# Fitting a minibinder to a DUF3828 protein

How can a small protein cover a surface that is part oily, part charged and part bare backbone? This site on the DUF3828 domain-containing protein from Chitinivorax combines a strand edge with aromatic rings, acids and bases. Burying its nonpolar groups is favorable, but every polar group that loses its water needs a new partner.

Target sequence: MKFTIGGLILLALASLAQANNYEKRVAYYQTLEGMPEYMPTCMAVVDDVISKSKPYDRVGYVDSDQKDVPSYQSASIVPFNQSFSRIKPRKVDKLVTFKAIARKRQQGTQWAALEIRCGLKDGRAIAIDYRETGVLPPAMQ

Starting minibinder, 89 residues: MTLLEQFKSAVARESGEASVVDVDDDTKIEFVADRSEDEDGNPRFDVVVAVRHKGRNVMFVTDEVENDDDIVEFLEDALDFVRDRLARR

Co-folded model of the target and the binder:
Amino acid sequence: MKFTIGGLILLALASLAQANNYEKRVAYYQTLEGMPEYMPTCMAVVDDVISKSKPYDRVGYVDSDQKDVPSYQSASIVPFNQSFSRIKPRKVDKLVTFKAIARKRQQGTQWAALEIRCGLKDGRAIAIDYRETGVLPPAMQ
Amino acid sequence: MTLLEQFKSAVARESGEASVVDVDDDTKIEFVADRSEDEDGNPRFDVVVAVRHKGRNVMFVTDEVENDDDIVEFLEDALDFVRDRLARR
């Protein structure tokens, strides 16, 4: 009874108030159908990186014209026994590669296609980079 | 009730839990919005929107929304993206 009416709601709200955005995002992504086990940590970090980037303000995961599944379901993972090459190199043990789209900040109807690399260390995303691979066609009128 | 009125009503009831809008027989939108503040104390929302349309699923994320009207606009943009892009197939 106490958990059923007031206690459960208060406990859930207290838990949400204490969790950071990373933990909330990981938990949510883990509930999605077809989500690879290694992807939620990558997506949570990518969300933050893209949202704070200069060129983009939104990230999206859409299916390809050839498939009916979101791009995060098609991610690949391979062993990666090198430093993740950035200005501040970080050693990772897995490389996750996937596609996403990102909306350009100054052109709200234009989206870029991205290839994203996510470096994992012991199952946690610790390094992200991306490159623009194209621009999606404008929305139809 | 118009679609715009449905979005406004769903956003007004938003509480940090996932909210669902059944747009039509083919289309369902689910969103989660968490209120936060920027460095200057101005309100911000971290918003995730998932759209299911004719068996297709897409998801969008942003933290560039500040109020309920921005969330409504985001829902409209997400739906328009899906309809425009999926209609091309």
């Amino acid at each position: 009874m106490k958990f059923t009416i007031g206690g459960l709601i208060l406990l859930a709200l207290a838990s949400l108030a204490q969790a950071n955005n990373y933990e909330k995002r990981v938990a949510y992504y883990q509930t999605l159908e077809g989500m690879p086990e290694y992807m939620p940590t990558c997506m949570a970090v990518v969300d933050d990186v893209i949202s704070k980037s200069k060129p983009y303000d939104r990230v999206g995961y859409v299916d390809s014209d050839q498939k009916d599944v979101p791009s995060y379901q098609s991610a690949s993972i391979v062993p990666f026994n090198q430093s993740f090459s950035r200005i501040k190199p970080r050693k990772v043990d897995k490389l996750v590669t996937f596609k996403a789209i990102a909306r350009k900040r100054q052109q709200g109807t234009q989206w870029a296609a991205l290839e994203i690399r996510c470096g994992l260390k012991d199952g946690r995303a610790i390094a992200i980079d991306y490159r623009e691979t194209g621009v999606l066609p404008p929305a139809m009128q | 009730m118009t679609l715009l009125e449905q979005f406004k009503s769903a956003v007004a009831r938003e509480s940090g839990e996932a909210s669902v809008v059944d747009v039509d027989d083919d289309t369902k939108i689910e969103f989660v919005a968490d209120r936060s503040e920027d460095e200057d104390g101005n309100p911000r929302f971290d918003v995730v929107v998932a759209v299911r349309h004719k068996g297709r699923n897409v998801m969008f994320v942003t933290d560039e929304v500040e109020n309920d009207d921005d969330i409504v606009e985001f829902l409209e943009d997400a739906l328009d993206f899906v309809r425009d892009r999926l209609a091309r197939r």

Nothing here is measured: structures are computed, and binding changes reflect how a structure prediction model rates each interface. Every mutant is made from, and compared with, the best design so far, called the template. All replacements are in the binder.

## 1. R56P and F60G

Problem: What happens when strand 4 receives both R56P and F60G?

Solution: The mutant is a poorer predicted binder. In the template, binder Arg56 forms salt bridges with target Asp63 and Asp68, while binder Phe60 rests against target Gly60 and Trp111. The mutant cannot be placed reliably. It loses a charge and a ring, and both proline and glycine tend to destabilize strands, so the cause cannot be singled out.

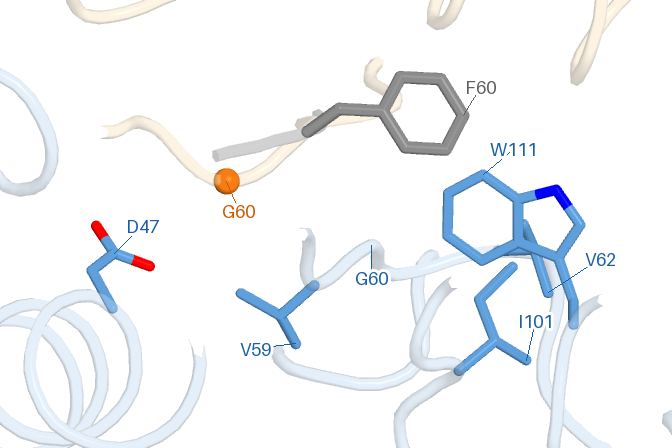
F60G near target Val59, Gly60 and Trp111, with the old side chain gray, the new residue orange and target residues blue. Each close-up shows one of several predicted models, with close polar atoms joined by dashes; the discussion ignores those that don't recur across predictions.

## 2. E17Y

Problem: Does E17Y, which puts an aromatic ring in a loop, make a difference?

Solution: It does: the mutant ranks lower. Binder Glu17 has no lasting contact with the target, yet with tyrosine the binder's placement becomes uncertain. The contacts do not explain this result.

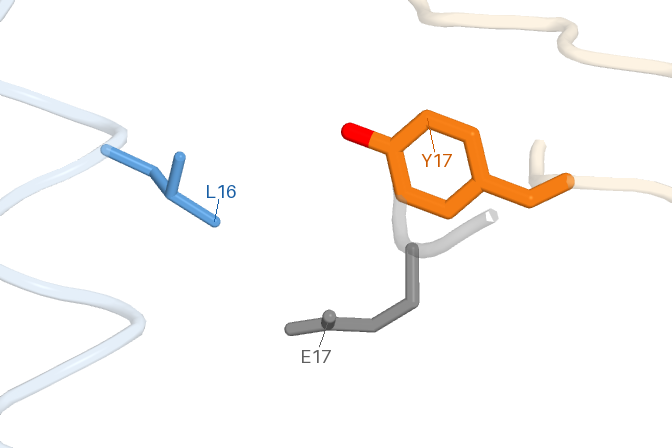
E17Y, laid onto the template's pose, near target Leu16.

## 3. F60T

Problem: Threonine suits strands, so how does F60T fare in strand 4?

Solution: It underperforms in silico, and no dependable complex emerges. A short, partly polar side chain probably cannot cover target Gly60 and Trp111 as phenylalanine does. Glycine on a target leaves room that a partner's ring can fill.

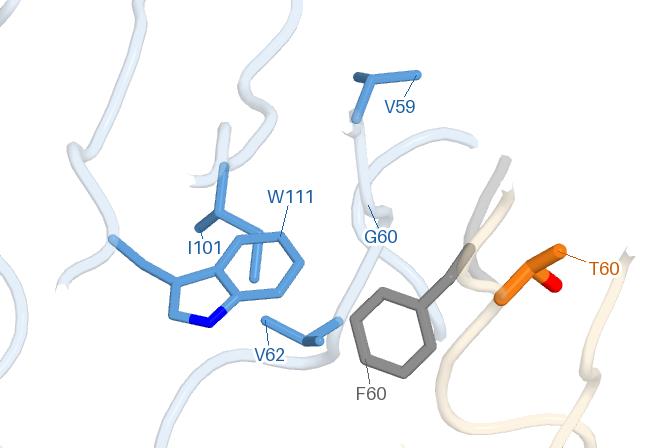
F60T, overlaid on the template's pose, beside target Gly60, Ile101 and Trp111.

## 4. R89H

Problem: What does R89H do at the binder's C-terminus?

Solution: The modelled interaction gets weaker. Binder Arg89 hydrogen-bonds to the backbone of target Ser64, lies against target Asp65 and pairs with target Asp68. With histidine, the model finds no convincing arrangement. Being shorter and mostly neutral, histidine plausibly serves this acidic loop less well.

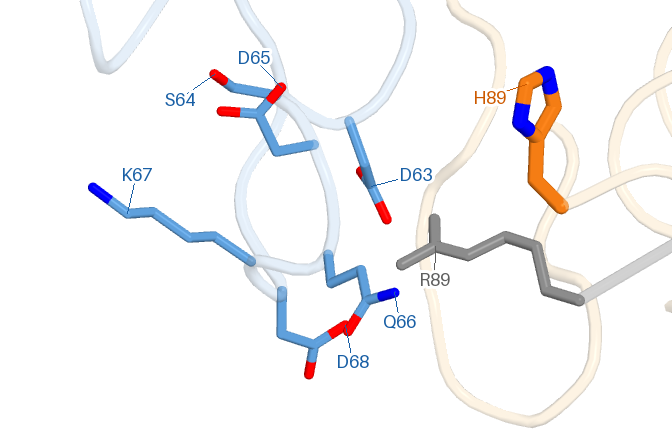
R89H beside target Ser64, Asp65 and Asp68.

## 5. E30K and R85E

Problem: What follows from reversing charges with E30K in strand 2 and R85E in helix 2?

Solution: By the model, this mutant is less likely to bind. Binder Glu30 only grazes target Tyr28, whereas binder Arg85 leans on target Leu136 and hydrogen-bonds to the backbone of target Pro137. The mutant has no well-defined position. Glutamate cannot donate that hydrogen bond, though either replacement could be responsible.

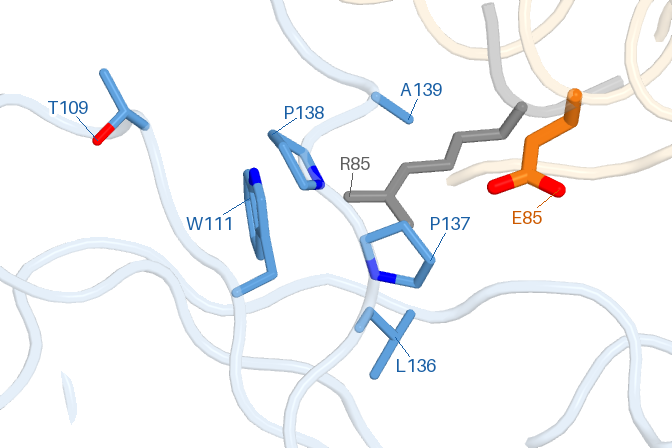
R85E near target Trp111, Leu136 and Pro137.

## 6. R85L

Problem: How does a nonpolar replacement, R85L, behave at the same helix position?

Solution: The mutant ranks below the template, and its docking is uncertain. Leucine could in principle touch target Leu136, but like glutamate it offers no hydrogen bond to the backbone of target Pro137. Arginine's reach and donor groups may be what matter.

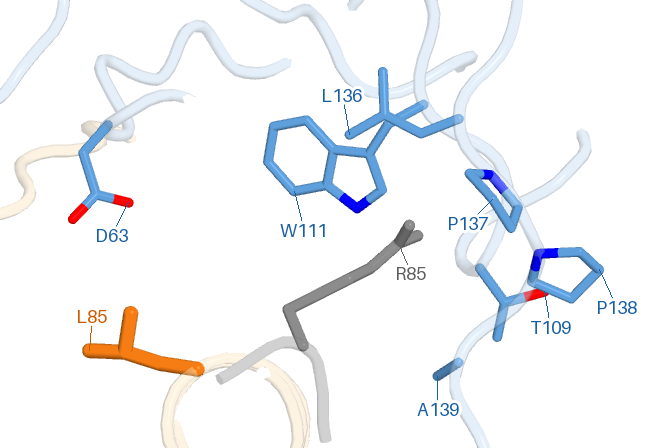
R85L, laid onto the template's pose, near target Leu136, Pro137 and Ala139.

## 7. E17V and M59W

Problem: What if the loop replacement E17V accompanies M59W in strand 4?

Solution: A poorer predicted binder results. Binder Met59 nestles among target Tyr29, Leu32, Tyr61 and Tyr72, and its backbone bonds to that of target Tyr61. No trustworthy placement is found for the mutant. Rigid tryptophan may crowd this pocket, but E17V could also contribute.

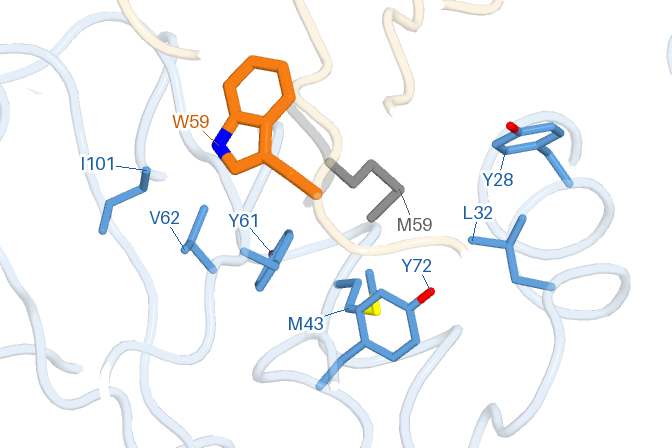
M59W among target Tyr28, Leu32, Tyr61 and Tyr72.

## 8. T62A

Problem: What is the effect of trimming a strand 4 side chain with T62A?

Solution: The modelled interaction gets stronger, and T62A enters the template. Binder Ala62 keeps threonine's contact with target Arg58 but gives up its hydrogen bond to the backbone of target Asp57. Elsewhere, binder Phe81 gains target Leu136, while other contacts lapse, including the salt bridge from binder Glu64 to target Arg105. The smaller residue may let the surfaces settle together, although the contacts give no clear explanation.

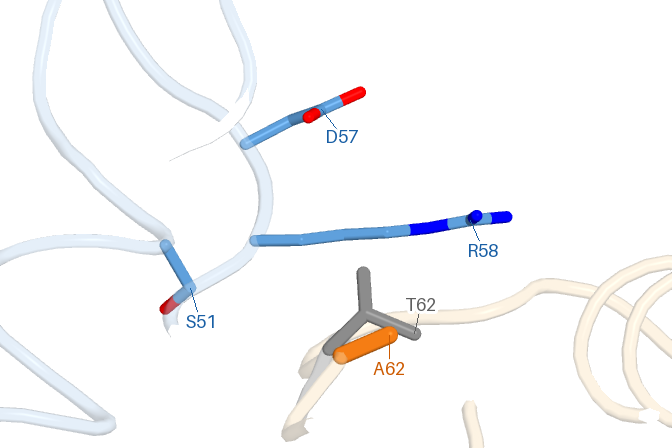
T62A beside target Ser51, Asp57 and Arg58.

## 9. V48W

Problem: How does strand 3 respond to the larger nonpolar surface of V48W?

Solution: The mutant ranks far lower. Binder Val48 fits against Arg25 and Tyr28 on a target helix, and with tryptophan the model cannot settle on a complex. The space probably suits a compact side chain better than a bulky indole.

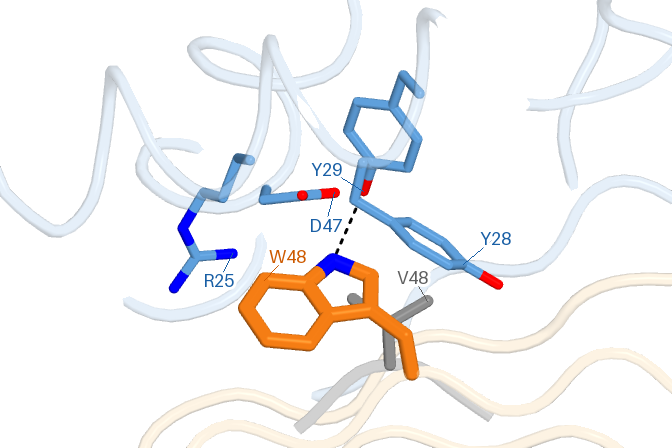
V48W near target Arg25, Tyr28 and Tyr29.

## 10. E30Y and F81E

Problem: What comes of adding a ring to strand 2 with E30Y while removing one from helix 2 with F81E?

Solution: The pair underperforms severely in silico, leaving the binding geometry unresolved. Binder Glu30 is marginal to the interface, but binder Phe81 sits among target Val62, Ile101, Trp111 and Leu136. Burying a carboxylate there should be costly, though this mutant does not separate the replacements.

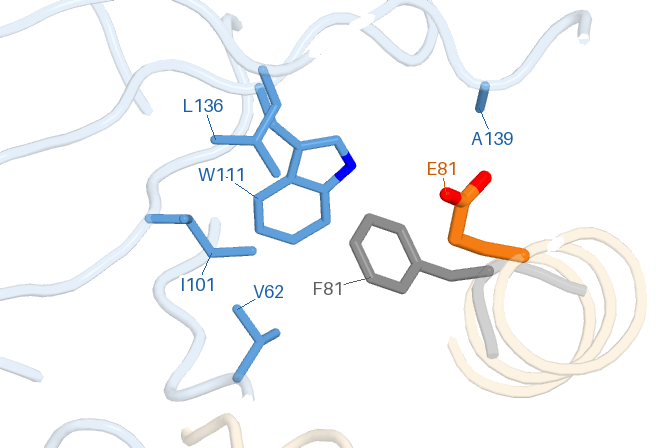
F81E, overlaid on the template's pose, among target Val62, Ile101, Trp111 and Leu136.

## 11. F81R

Problem: And what of F81R alone, with its long, positively charged side chain?

Solution: The model finds binding much less likely and gives no reliable orientation. This time the loss belongs to binder position 81. The nonpolar patch around target Trp111 appears to want a hydrophobic partner, an inference that also fits the glutamate mutant.

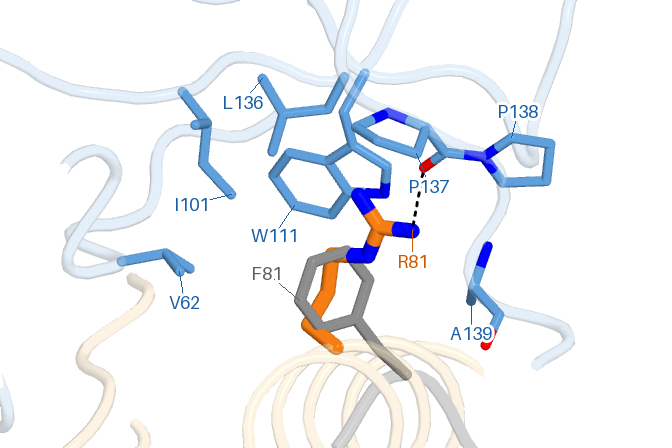
F81R among target Val62, Ile101, Trp111 and Leu136.

## 12. M59H and V61S

Problem: What happens when M59H and V61S make strand 4 more polar?

Solution: The mutant is a far better predicted binder, and both replacements join the template. Binder His59 hydrogen-bonds to target Tyr28 and touches target Leu32, where methionine lies against target Tyr29, Tyr61 and Tyr72. Binder Ser61 offers target Asp47 a hydrogen bond that valine cannot make. The backbone pairing with target Val59 and Tyr61 survives.

The binder also shifts, gaining a salt bridge from its Glu73 to target Arg58, while its Val32 leaves target Tyr28. Satisfying polar groups beside the paired strands plausibly helps, but neither replacement can take the credit alone.

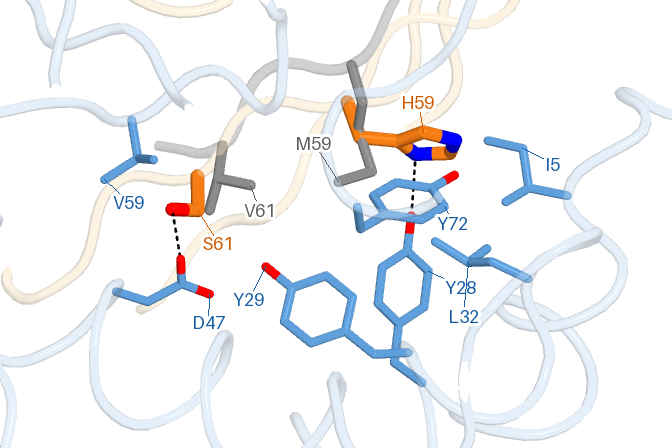
M59H and V61S with target Tyr28, Leu32, Asp47 and Val59.

## 13. V32P

Problem: How does V32P in strand 2 compare with the template?

Solution: Its modelled interaction is much weaker. Binder Pro32 reaches target Tyr28, which valine no longer steadily touches, but the binder moves and its Glu73 and Asp77 lose their salt bridges to target Arg58. Proline lacks a backbone NH and may distort the strand, with consequences across the interface.

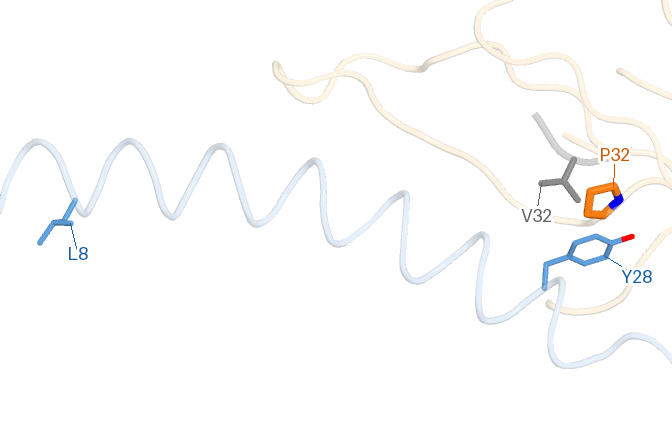
V32P near target Leu8 and Tyr28.

## 14. V32I

Problem: What does V32I do at that same position?

Solution: It outperforms the template in silico and is carried forward. Binder Ile32 also reaches target Tyr28, this time with no notable change elsewhere. Isoleucine keeps valine's strand-friendly branching and adds a carbon, which probably closes the gap without straining the backbone.

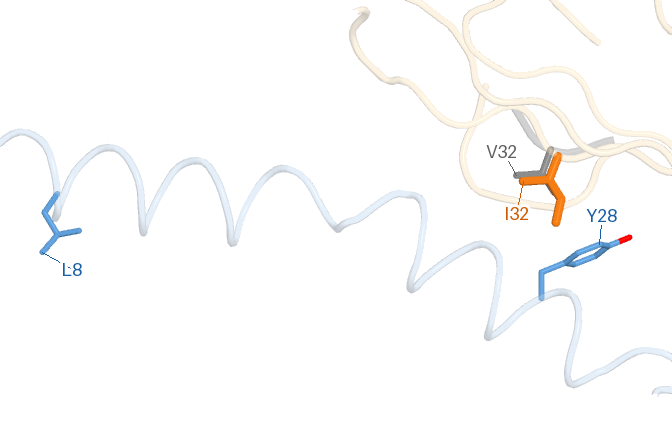
V32I near target Leu8 and Tyr28.

## 15. V48Q and D77Q

Problem: What results from placing glutamine in both strand 3 and helix 2, with V48Q and D77Q?

Solution: The mutant ranks lower. Binder Gln48 retains valine's contacts with target Arg25 and Tyr28 and adds a hydrogen bond to target Tyr29. At binder position 77, salt bridges to target Arg58 and Arg103 become hydrogen bonds, and the amide also bonds to the backbone of target Gly108. New hydrogen bonds evidently do not guarantee a gain, and this pair alone cannot show which replacement is costly.

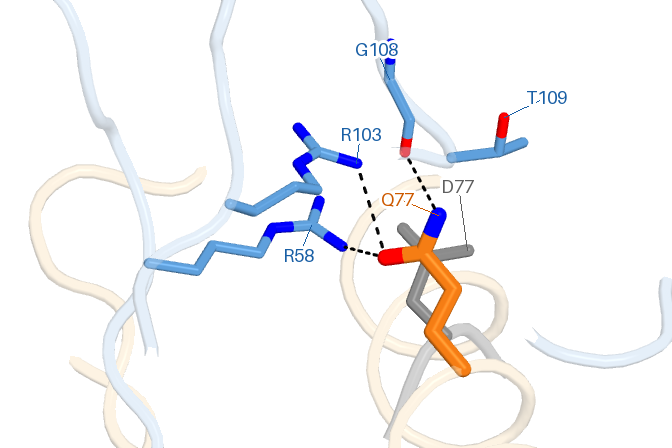
D77Q beside target Arg58, Arg103 and Gly108.

## 16. V48Q

Problem: How does V48Q fare by itself?

Solution: It makes a far poorer predicted binder. Binder Gln48 again hydrogen-bonds to target Tyr29, and binder Asp63 again loses its backbone hydrogen bond with target Ser51. Like tryptophan, glutamine may be too long for valine's place, and its amide is costly to desolvate. Since the double mutant suffers less, D77Q appears to soften the loss in that setting.

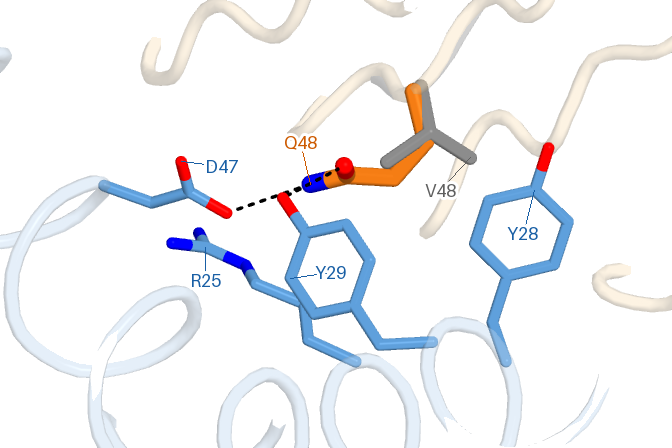
V48Q near target Arg25, Tyr28 and Tyr29.

## 17. R44L and V58L

Problem: What do leucines bring to strands 3 and 4, through R44L and V58L?

Solution: The mutant ranks about level with the template, which stays in place. Binder position 44 makes no persistent target contact with either side chain. Binder Leu58 lies against target Val62 and Pro70, whereas valine only brushes the former. Meanwhile, binder Glu73 gains a salt bridge to target Arg103 and binder Asp63 loses its bond to target Ser51, so the changes may cancel.

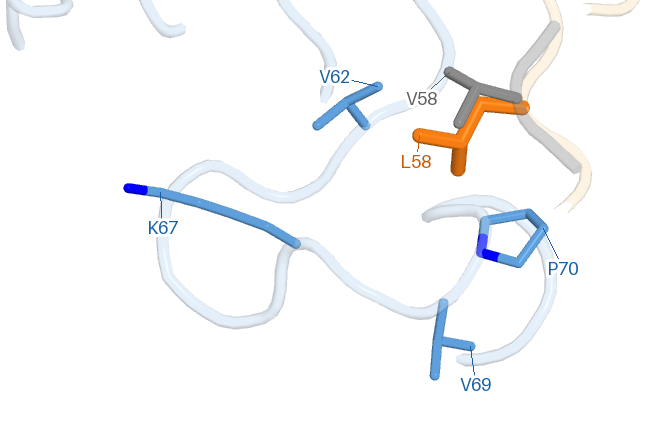
V58L near target Val62, Lys67 and Pro70.

## 18. V58L

Problem: What does V58L do without its companion?

Solution: Predicted binding is essentially unchanged, and the replacement is not kept. Binder Leu58 touches target Pro70, while contacts elsewhere come and go: binder His59 gains a hydrogen bond to target Tyr28, and binder Asp77 loses its salt bridge to target Arg58. The position seems to tolerate either aliphatic residue.

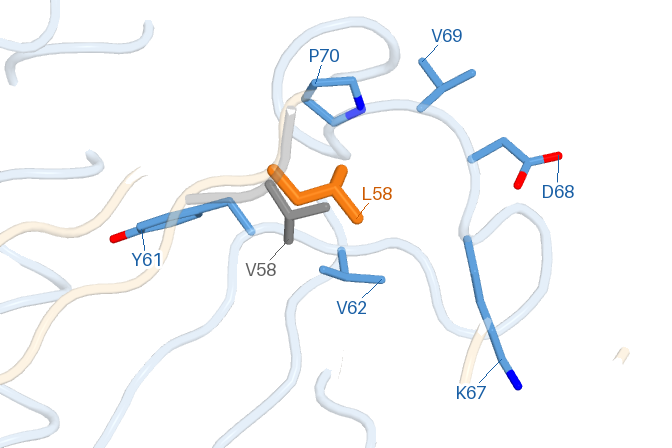
V58L near target Val62, Asp68 and Pro70.

## What this target wants

The best design is mutant 14, which carries V32I, M59H, V61S and T62A and is a far better predicted binder than the start.

Final sequence: MTLLEQFKSAVARESGEASVVDVDDDTKIEFIADRSEDEDGNPRFDVVVAVRHKGRNVHFSADEVENDDDIVEFLEDALDFVRDRLARR

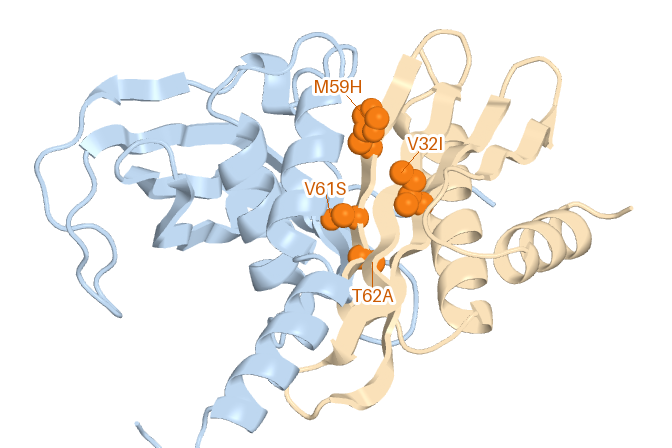
The final complex, with the target pale blue, the binder pale orange and the side chains changed from the start as orange spheres.

The predictions favor a binder strand that pairs its backbone with target Val59 and Tyr61. Along it, they favor binder His59 and Ser61 together, the first near target Leu32 and Tyr72, the second hydrogen-bonded to target Asp47. At binder position 62, alanine is preferred to threonine.

Nonpolar side chains support this pairing. Binder Phe60 covers target Gly60 and Trp111, and binder Phe81 meets target Val62, Ile101, Trp111 and Leu136. Against target Tyr28, the model favors the branched aliphatic side chains of binder Ile32 and Val48.

Around the rim, the modelled complex matches charges: binder Glu73 and Asp77 face the basic patch of target Arg58 and Arg103, while binder Arg56 and Arg89 pair with target Asp68. Arginine is also preferred to the alternatives tried at binder position 85.

In the binder, the predictions argue against charge at position 81, loss of the ring at 60, bulky or long polar residues at 48, and proline at 32. An added contact is best judged by what happens to the rest of the interface.